Designing a minibinder against a HEAT repeat domain-containing protein from Bacteroidales

Target sequence: MNLKTQLSKRIGMNQVRQLLLHVGGDEKSIKELYDLIFEEDVTTSFQALWVCTHLNEEDNRLLFDKQNQLIDLVMNSTHTGQRRILLNVLCRQPVPEEFRTDFLDFCLERMMSKQELPATQMLCMKLAYEMCRHIPELLQEYRNLIEIMEPDLLSPAVRAVRRNIYKAITKKRGILKQ

Starting binder sequence: MSKKPSEEEAKKIFEEIVNEFGFSEKLEAFVKTTAEFYVKTGNFEETVRLLLLLIKLVKIREAQ

Folding the sequences together gives this model.
Amino acid sequence: MNLKTQLSKRIGMNQVRQLLLHVGGDEKSIKELYDLIFEEDVTTSFQALWVCTHLNEEDNRLLFDKQNQLIDLVMNSTHTGQRRILLNVLCRQPVPEEFRTDFLDFCLERMMSKQELPATQMLCMKLAYEMCRHIPELLQEYRNLIEIMEPDLLSPAVRAVRRNIYKAITKKRGILKQ
Amino acid sequence: MSKKPSEEEAKKIFEEIVNEFGFSEKLEAFVKTTAEFYVKTGNFEETVRLLLLLIKLVKIREAQ
């Protein structure tokens, strides 16, 4: 199956399900899918990422050692939709204790940006929390930052995740389901 | 700050931060935090970035 040709054209959920059946459990096909994330054509990249968000737990682990490349891509992306879907993939990966400080800075800026989709703001808030939560002074500054967000001006998604992060801070828990 | 700073550049950055905040309780906490981060990671460049990020967050909060 030529994944590049299929993903370069707009696809729907039925085609995503068929692609998942084809690539599932096949390390070679998952590596090919991963490589398509980095294609210059944003449509191909976005749709490869969309398939990746549906990988089962075992297949998804094959992406974990590619985290730095995905971080570099999201920070350099000029495409609102591509950033959102990349952050979805990153939220399905473990956040290392030795996190990248440039990525933390990116997430902290983008969670406050009205230029980003509400889903992007929410995902940035989750990732930033996970990077900050083990360093008390950093967590305190993160908490101060979300405190200045006006709840009445926030989208429902951002307001809900802000509330859930306050709970996670109190319970000393992570916020990512991984 | 995107590249690995020399020891001299790092000293200058720290001096600028001290001049900005002075010797305050907050600066002491940030220095302790970044020193602990450096001990864990061994990464001086990331440690300097973390300190600058902490300072940036305080400035954002104070501008409110």

All structures and binding effects described here are computed predictions, not measurements.

1. With glutamine in place of the binder's Glu46, lysine in place of Leu54 and alanine in place of Arg61, the design greatly underperforms the start in silico. Originally, Glu46 hydrogen-bonds to target Thr101, Leu54 rests on target Leu138, and Arg61 forms a salt bridge with target Glu141. The variant cannot be placed reliably on the target. Charge at a hydrophobic contact and altered polar pairings may all contribute. The start remains the running best.

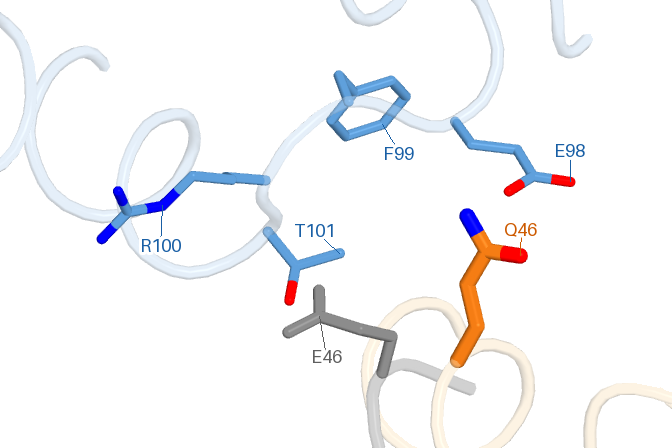
Glutamine (orange) in place of Glu46 (gray), with target residues Glu98 to Thr101 in blue. These views use one predicted model apiece and draw its polar contacts as dashes; a bond that most other predictions lack is treated as absent in the text.

2. Valine in place of Lys26 is strongly disfavored by the calculation and is dropped. The lysine, on helix 2, pairs with target Glu141, and without it no dependable binding geometry emerges. Valine is uncharged and a poor helix former, and either property could matter.

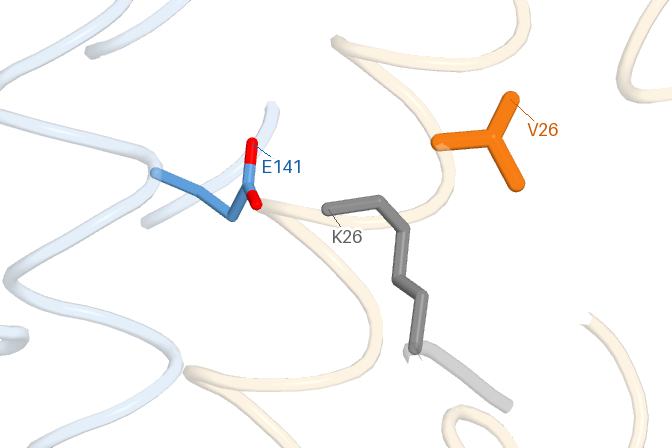
Valine in place of Lys26, overlaid on the earlier pose near target Glu141.

3. Tryptophan in place of Phe30 is computed to be favorable and joins the running best. On helix 2, phenylalanine lies against target Glu141, whereas tryptophan lies against target Glu137 and hydrogen-bonds to it. Binder Arg49 also gains a hydrogen bond to target Thr101. Such gains may offset the contacts lost, including the Lys26 salt bridge, which suggests that the bridge alone does not explain design 2.

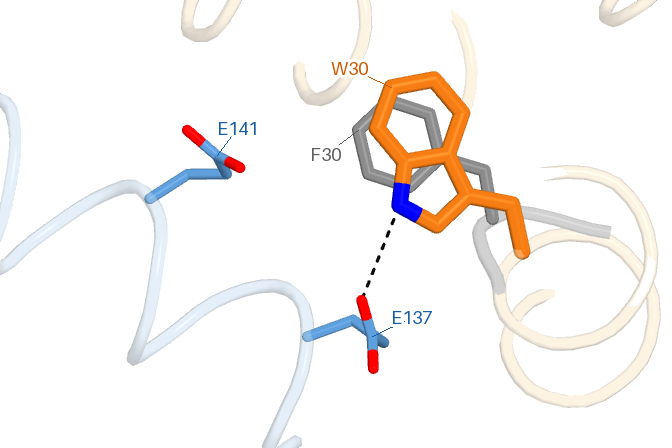
Tryptophan in place of Phe30, beside target Glu137 and Glu141.

4. Methionine in place of Leu57 and serine in place of Arg61, both on helix 3, outperform the running best in silico and are carried forward. Leucine reaches target Leu108 and Glu141; the longer, flexible methionine adds Leu138, Tyr142 and Leu145. Serine still touches target Asn144 but gives up the bridge to Glu141, which pairs with binder Lys26 again. Better filling of a largely hydrophobic patch is a plausible cause, though neither mutation is tested alone.

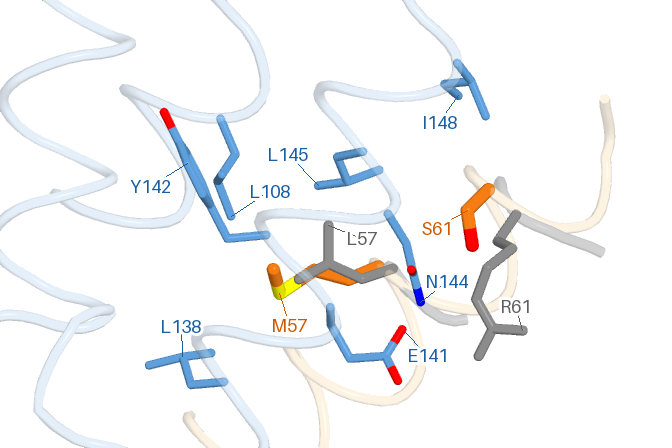
Methionine in place of Leu57 and serine in place of Arg61, near target Leu108, Leu138, Glu141, Tyr142, Asn144 and Leu145.

5. A design with alanine in place of Glu15, leucine in place of Phe23 and methionine in place of Leu54 is expected to be a stronger binder and becomes the running best. Positions 15, on helix 1, and 23, in a loop, make no lasting target contact. Met54 keeps target Leu138 and trades Glu141 for Glu137, while binder Leu50 gains target Phe99. The benefit could come from this repacking or from changes within the binder.

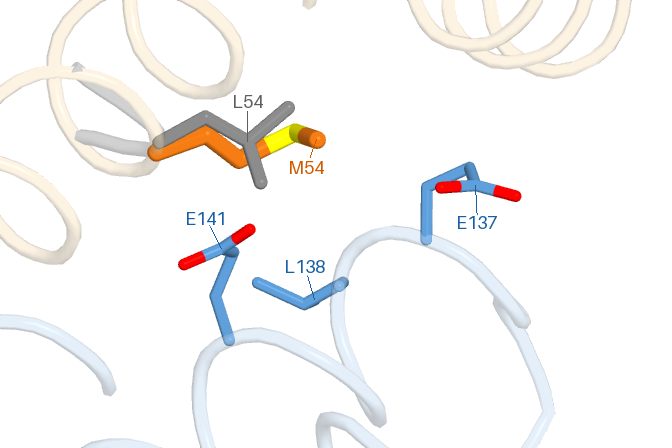
Methionine in place of Leu54, with target Glu137, Leu138 and Glu141.

6. Tyrosine in place of Phe37 and aspartate in place of Gln64 leave the prediction about level and are not kept. On helix 2, the ring stays on target Ile135 but leaves Phe99, while the binder's last residue still meets target Ile148. New contacts, including a hydrogen bond from binder Thr33 to target Glu137, may compensate.

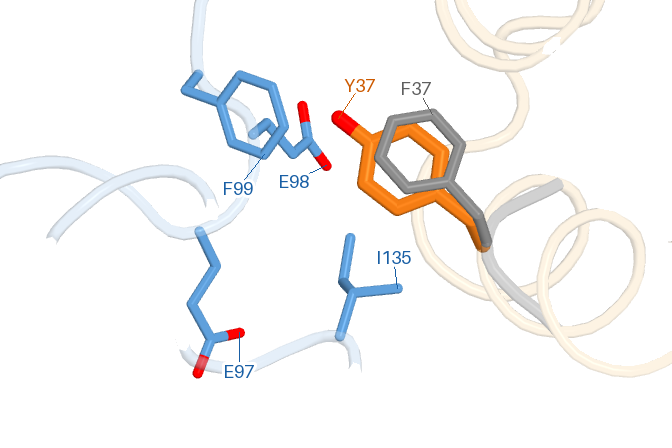
Tyrosine in place of Phe37, near target Phe99 and Ile135.

7. Restoring phenylalanine in place of Trp30 is computed to be roughly neutral, so tryptophan stays. The smaller ring holds target Glu141 and loses Glu137. Tryptophan no longer makes its hydrogen bond in the running best, which may be why its earlier advantage has faded.

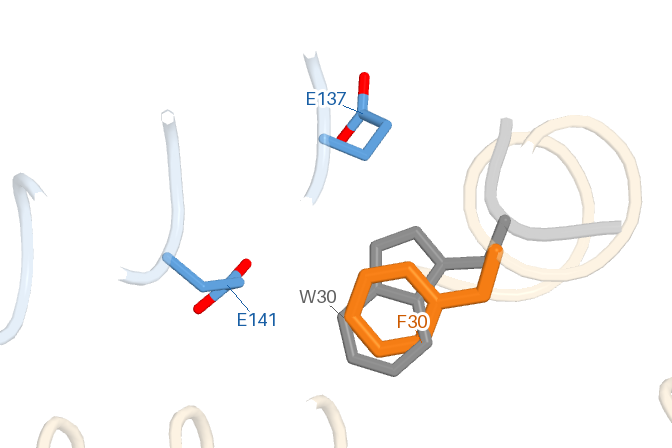
Phenylalanine in place of Trp30, beside target Glu137 and Glu141.

8. The calculation disfavors phenylalanine in place of Trp30 combined with asparagine in place of Arg49 and leucine in place of Met57, and the running best stands. Position 30 keeps its partners, and position 49 still touches target Thr101. Leu57, however, loses target Leu138, Tyr142 and Leu145. Since Phe30 alone is neutral, this lost packing is the likeliest cause, although Asn49 may share responsibility.

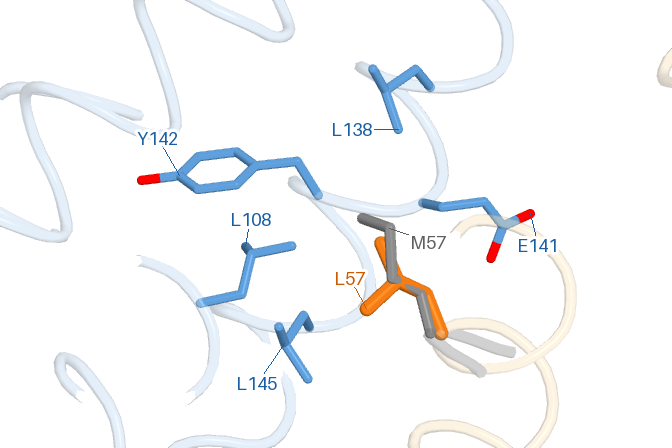
Leucine in place of Met57, among target Leu108, Leu138, Glu141, Tyr142 and Leu145.

9. Serine in place of Thr33 makes little computed difference and is not adopted. Both residues contact target Glu137 from helix 2, so threonine's extra methyl group appears dispensable.

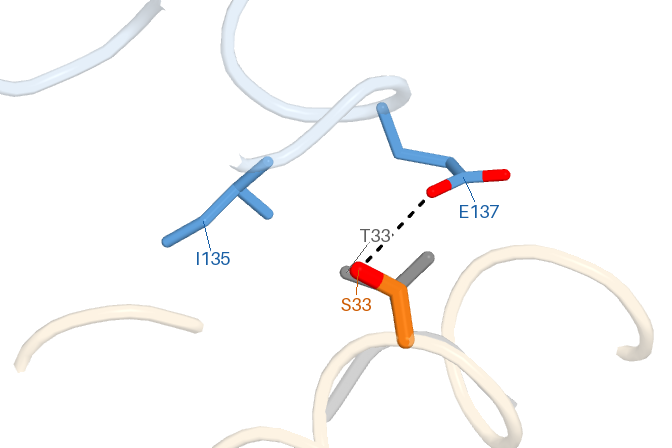
Serine in place of Thr33, near target Ile135 and Glu137.

10. Proline in place of Val58 underperforms in silico and is discarded. Valine sits against target Glu141, which proline only grazes, and binder Gln64 leaves target Ile148. Lacking a backbone amide hydrogen, proline probably distorts the end of helix 3. A new salt bridge from binder Lys56 to target Glu109 apparently cannot compensate.

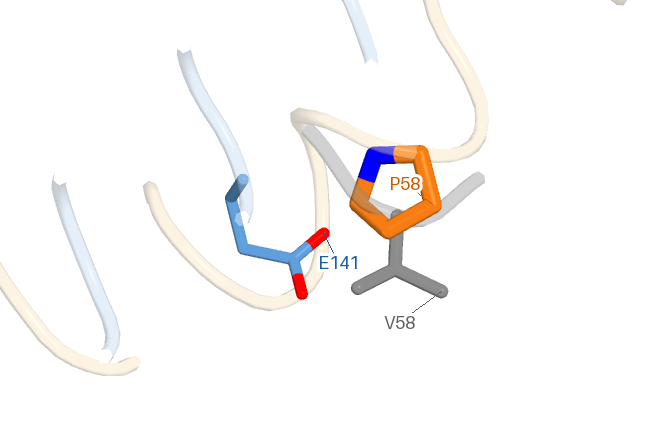
Proline in place of Val58, beside target Glu141.

11. With methionine in place of Leu50, the design roughly ties the running best in silico, and leucine stays. This helix 3 position keeps target Leu138 but loses Phe99, suggesting some latitude among sizeable hydrophobic side chains.

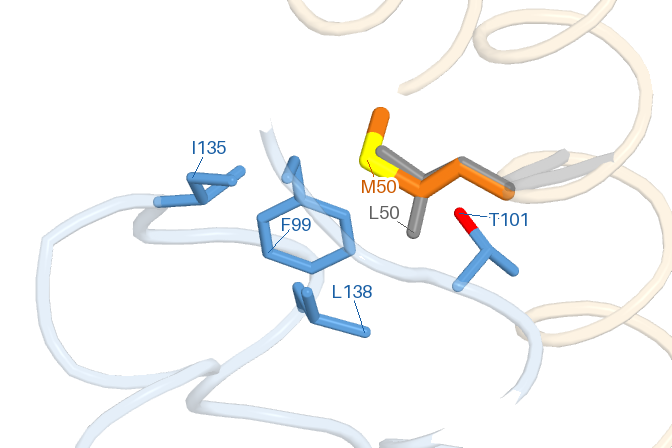
Methionine in place of Leu50, near target Phe99 and Leu138.

12. Serine in place of Ala29, valine in place of Leu50 and tyrosine in place of Leu53 are together computed to be highly unfavorable, and none is kept. Position 29 retains target Glu137, but the shorter Val50 no longer reaches target Leu138. Tyr53 keeps target Leu104, Asp105 and Leu108 and adds a hydrogen bond to Asp105, yet leaves Thr101. Binder Glu46 also loses its hydrogen bonds to that threonine. The changed side-chain sizes may unseat helix 3.

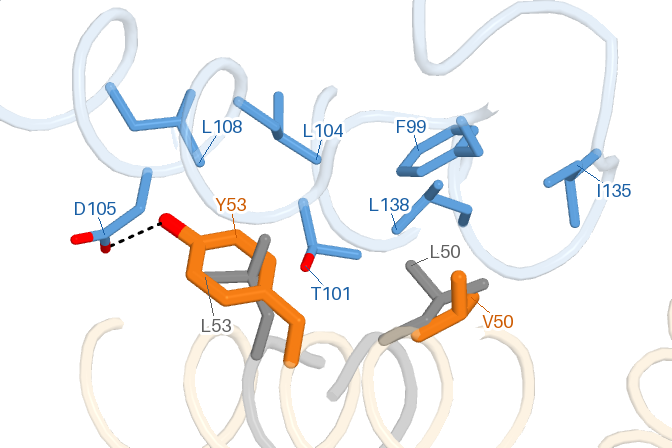
Tyrosine in place of Leu53 and valine in place of Leu50, near target Phe99, Thr101, Leu104, Asp105, Leu108 and Leu138.

13. Histidine in place of Phe37, asparagine in place of Glu46 and tyrosine in place of Met54 are expected to give a much weaker binder and are set aside. His37 loses target Ile135, and Tyr54 exchanges target Leu138 for Glu141. Asn46 still hydrogen-bonds to target Thr101 and also bonds to the backbone of Phe99. Reduced hydrophobic packing may therefore explain the decline, though the mutations cannot be separated.

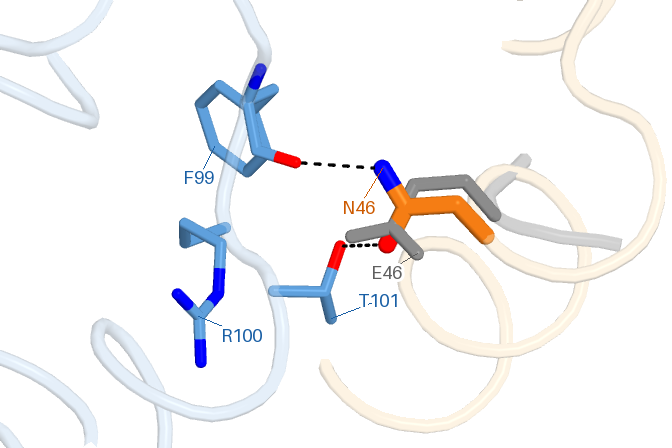
Asparagine in place of Glu46, with target Phe99, Arg100 and Thr101.

14. The calculation is largely indifferent to proline in place of Ser2, glutamate in place of Lys32 and serine in place of Thr34, so the running best is unchanged. The first lies in the opening loop and the others on helix 2. None engages the target consistently before or after, which fits the result.

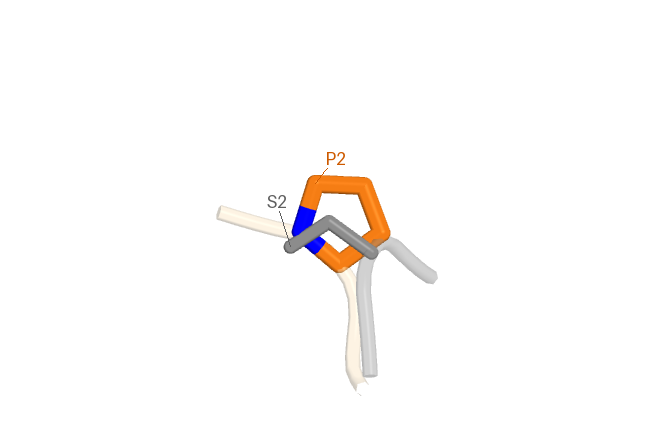
Proline in place of Ser2, with no target residue close enough to show.

15. Alanine in place of Lys26, tyrosine in place of Phe37 and asparagine in place of Lys56 underperform by a wide margin in silico and are dropped. The lysines form salt bridges with target Glu141 and Asp105, respectively, and the variant has no trustworthy modelled pose. Because Tyr37 is tolerated in design 6, removing positive charge opposite an acidic surface is the likelier explanation.

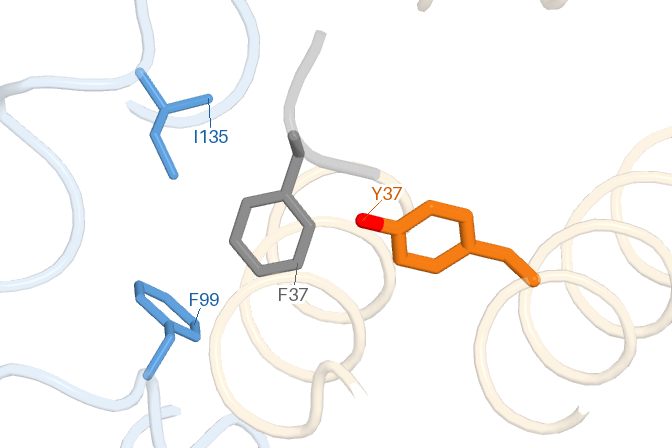
Tyrosine in place of Phe37, overlaid on the earlier pose near target Phe99 and Ile135.

16. A design with tyrosine in place of Phe37, threonine in place of Glu46 and tyrosine in place of Leu53 is heavily disfavored by the calculation and is not retained. The tyrosines hydrogen-bond to the target's Phe99 backbone and Asp105, respectively. However, Thr46 merely touches target Phe99, and binder positions 46, 49 and 53 all release target Thr101. As in design 12, new hydrogen bonds seem unable to replace that grip.

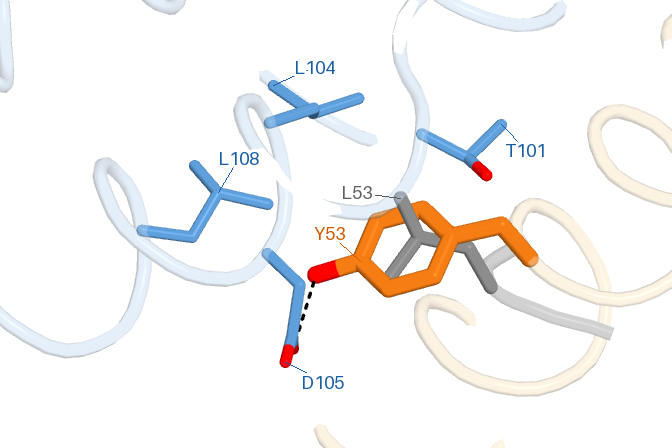
Tyrosine in place of Leu53, with target Thr101, Leu104, Asp105 and Leu108.

17. Phenylalanine in place of Lys26 with valine in place of Glu46 is computed to be very unfavorable and is rejected. No reliable complex is predicted. Presumably the cost arises because these nonpolar side chains can supply neither the salt bridge to target Glu141 nor the hydrogen bonds to target Thr101.

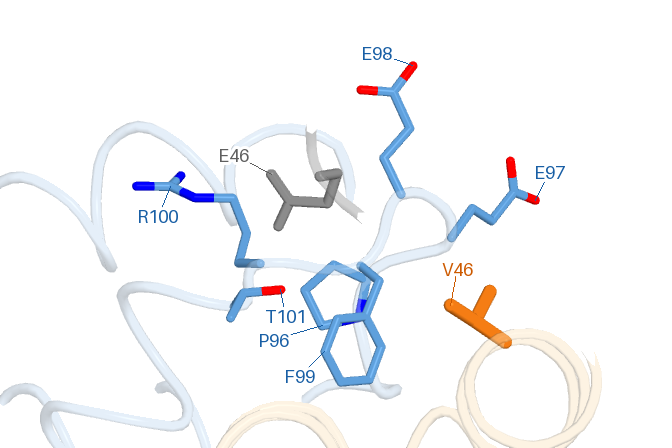
Valine in place of Glu46, overlaid on the earlier pose near target Pro96 to Thr101.

The overall best is design 5, which far outperforms the start in silico and has a confidently predicted interface. It differs from the start by Ala15, Leu23, Trp30, Met54, Met57 and Ser61.

Final binder sequence: MSKKPSEEEAKKIFAEIVNEFGLSEKLEAWVKTTAEFYVKTGNFEETVRLLLLMIKMVKISEAQ

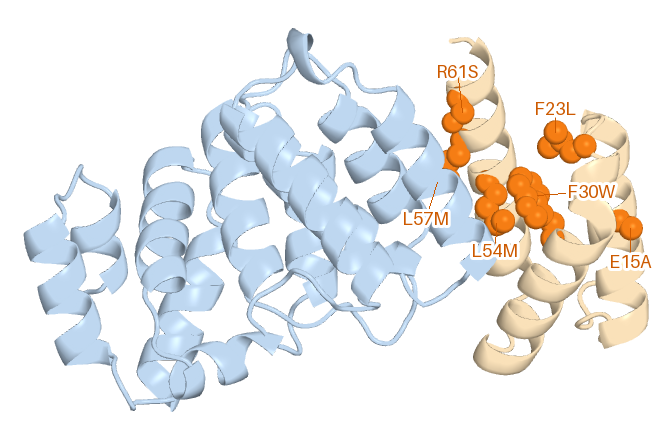
The final complex, with the target pale blue, the binder pale orange and side chains that differ from the start as orange spheres.

For this target, the predictions favor a hydrophobic stripe along binder helix 3. Leucine or methionine at 50, leucine at 53 and methionines at 54 and 57 together cover target Leu104, Leu108, Leu138, Tyr142 and Leu145. Helix 2 adds aromatic rings: tryptophan or phenylalanine at 30, and phenylalanine, or perhaps tyrosine, at 37 against target Ile135.

Around this core, the predictions favor Lys26 opposite target Glu141, Lys56 opposite target Asp105, and Glu46 hydrogen-bonded to target Thr101, although only Lys26 is tested alone. They argue against valine at 26 and proline at 58. On the less direct evidence of combined mutations, they also discourage replacing Glu46, shortening positions 50 or 57, and placing tyrosine at 53 or either tyrosine or lysine at 54.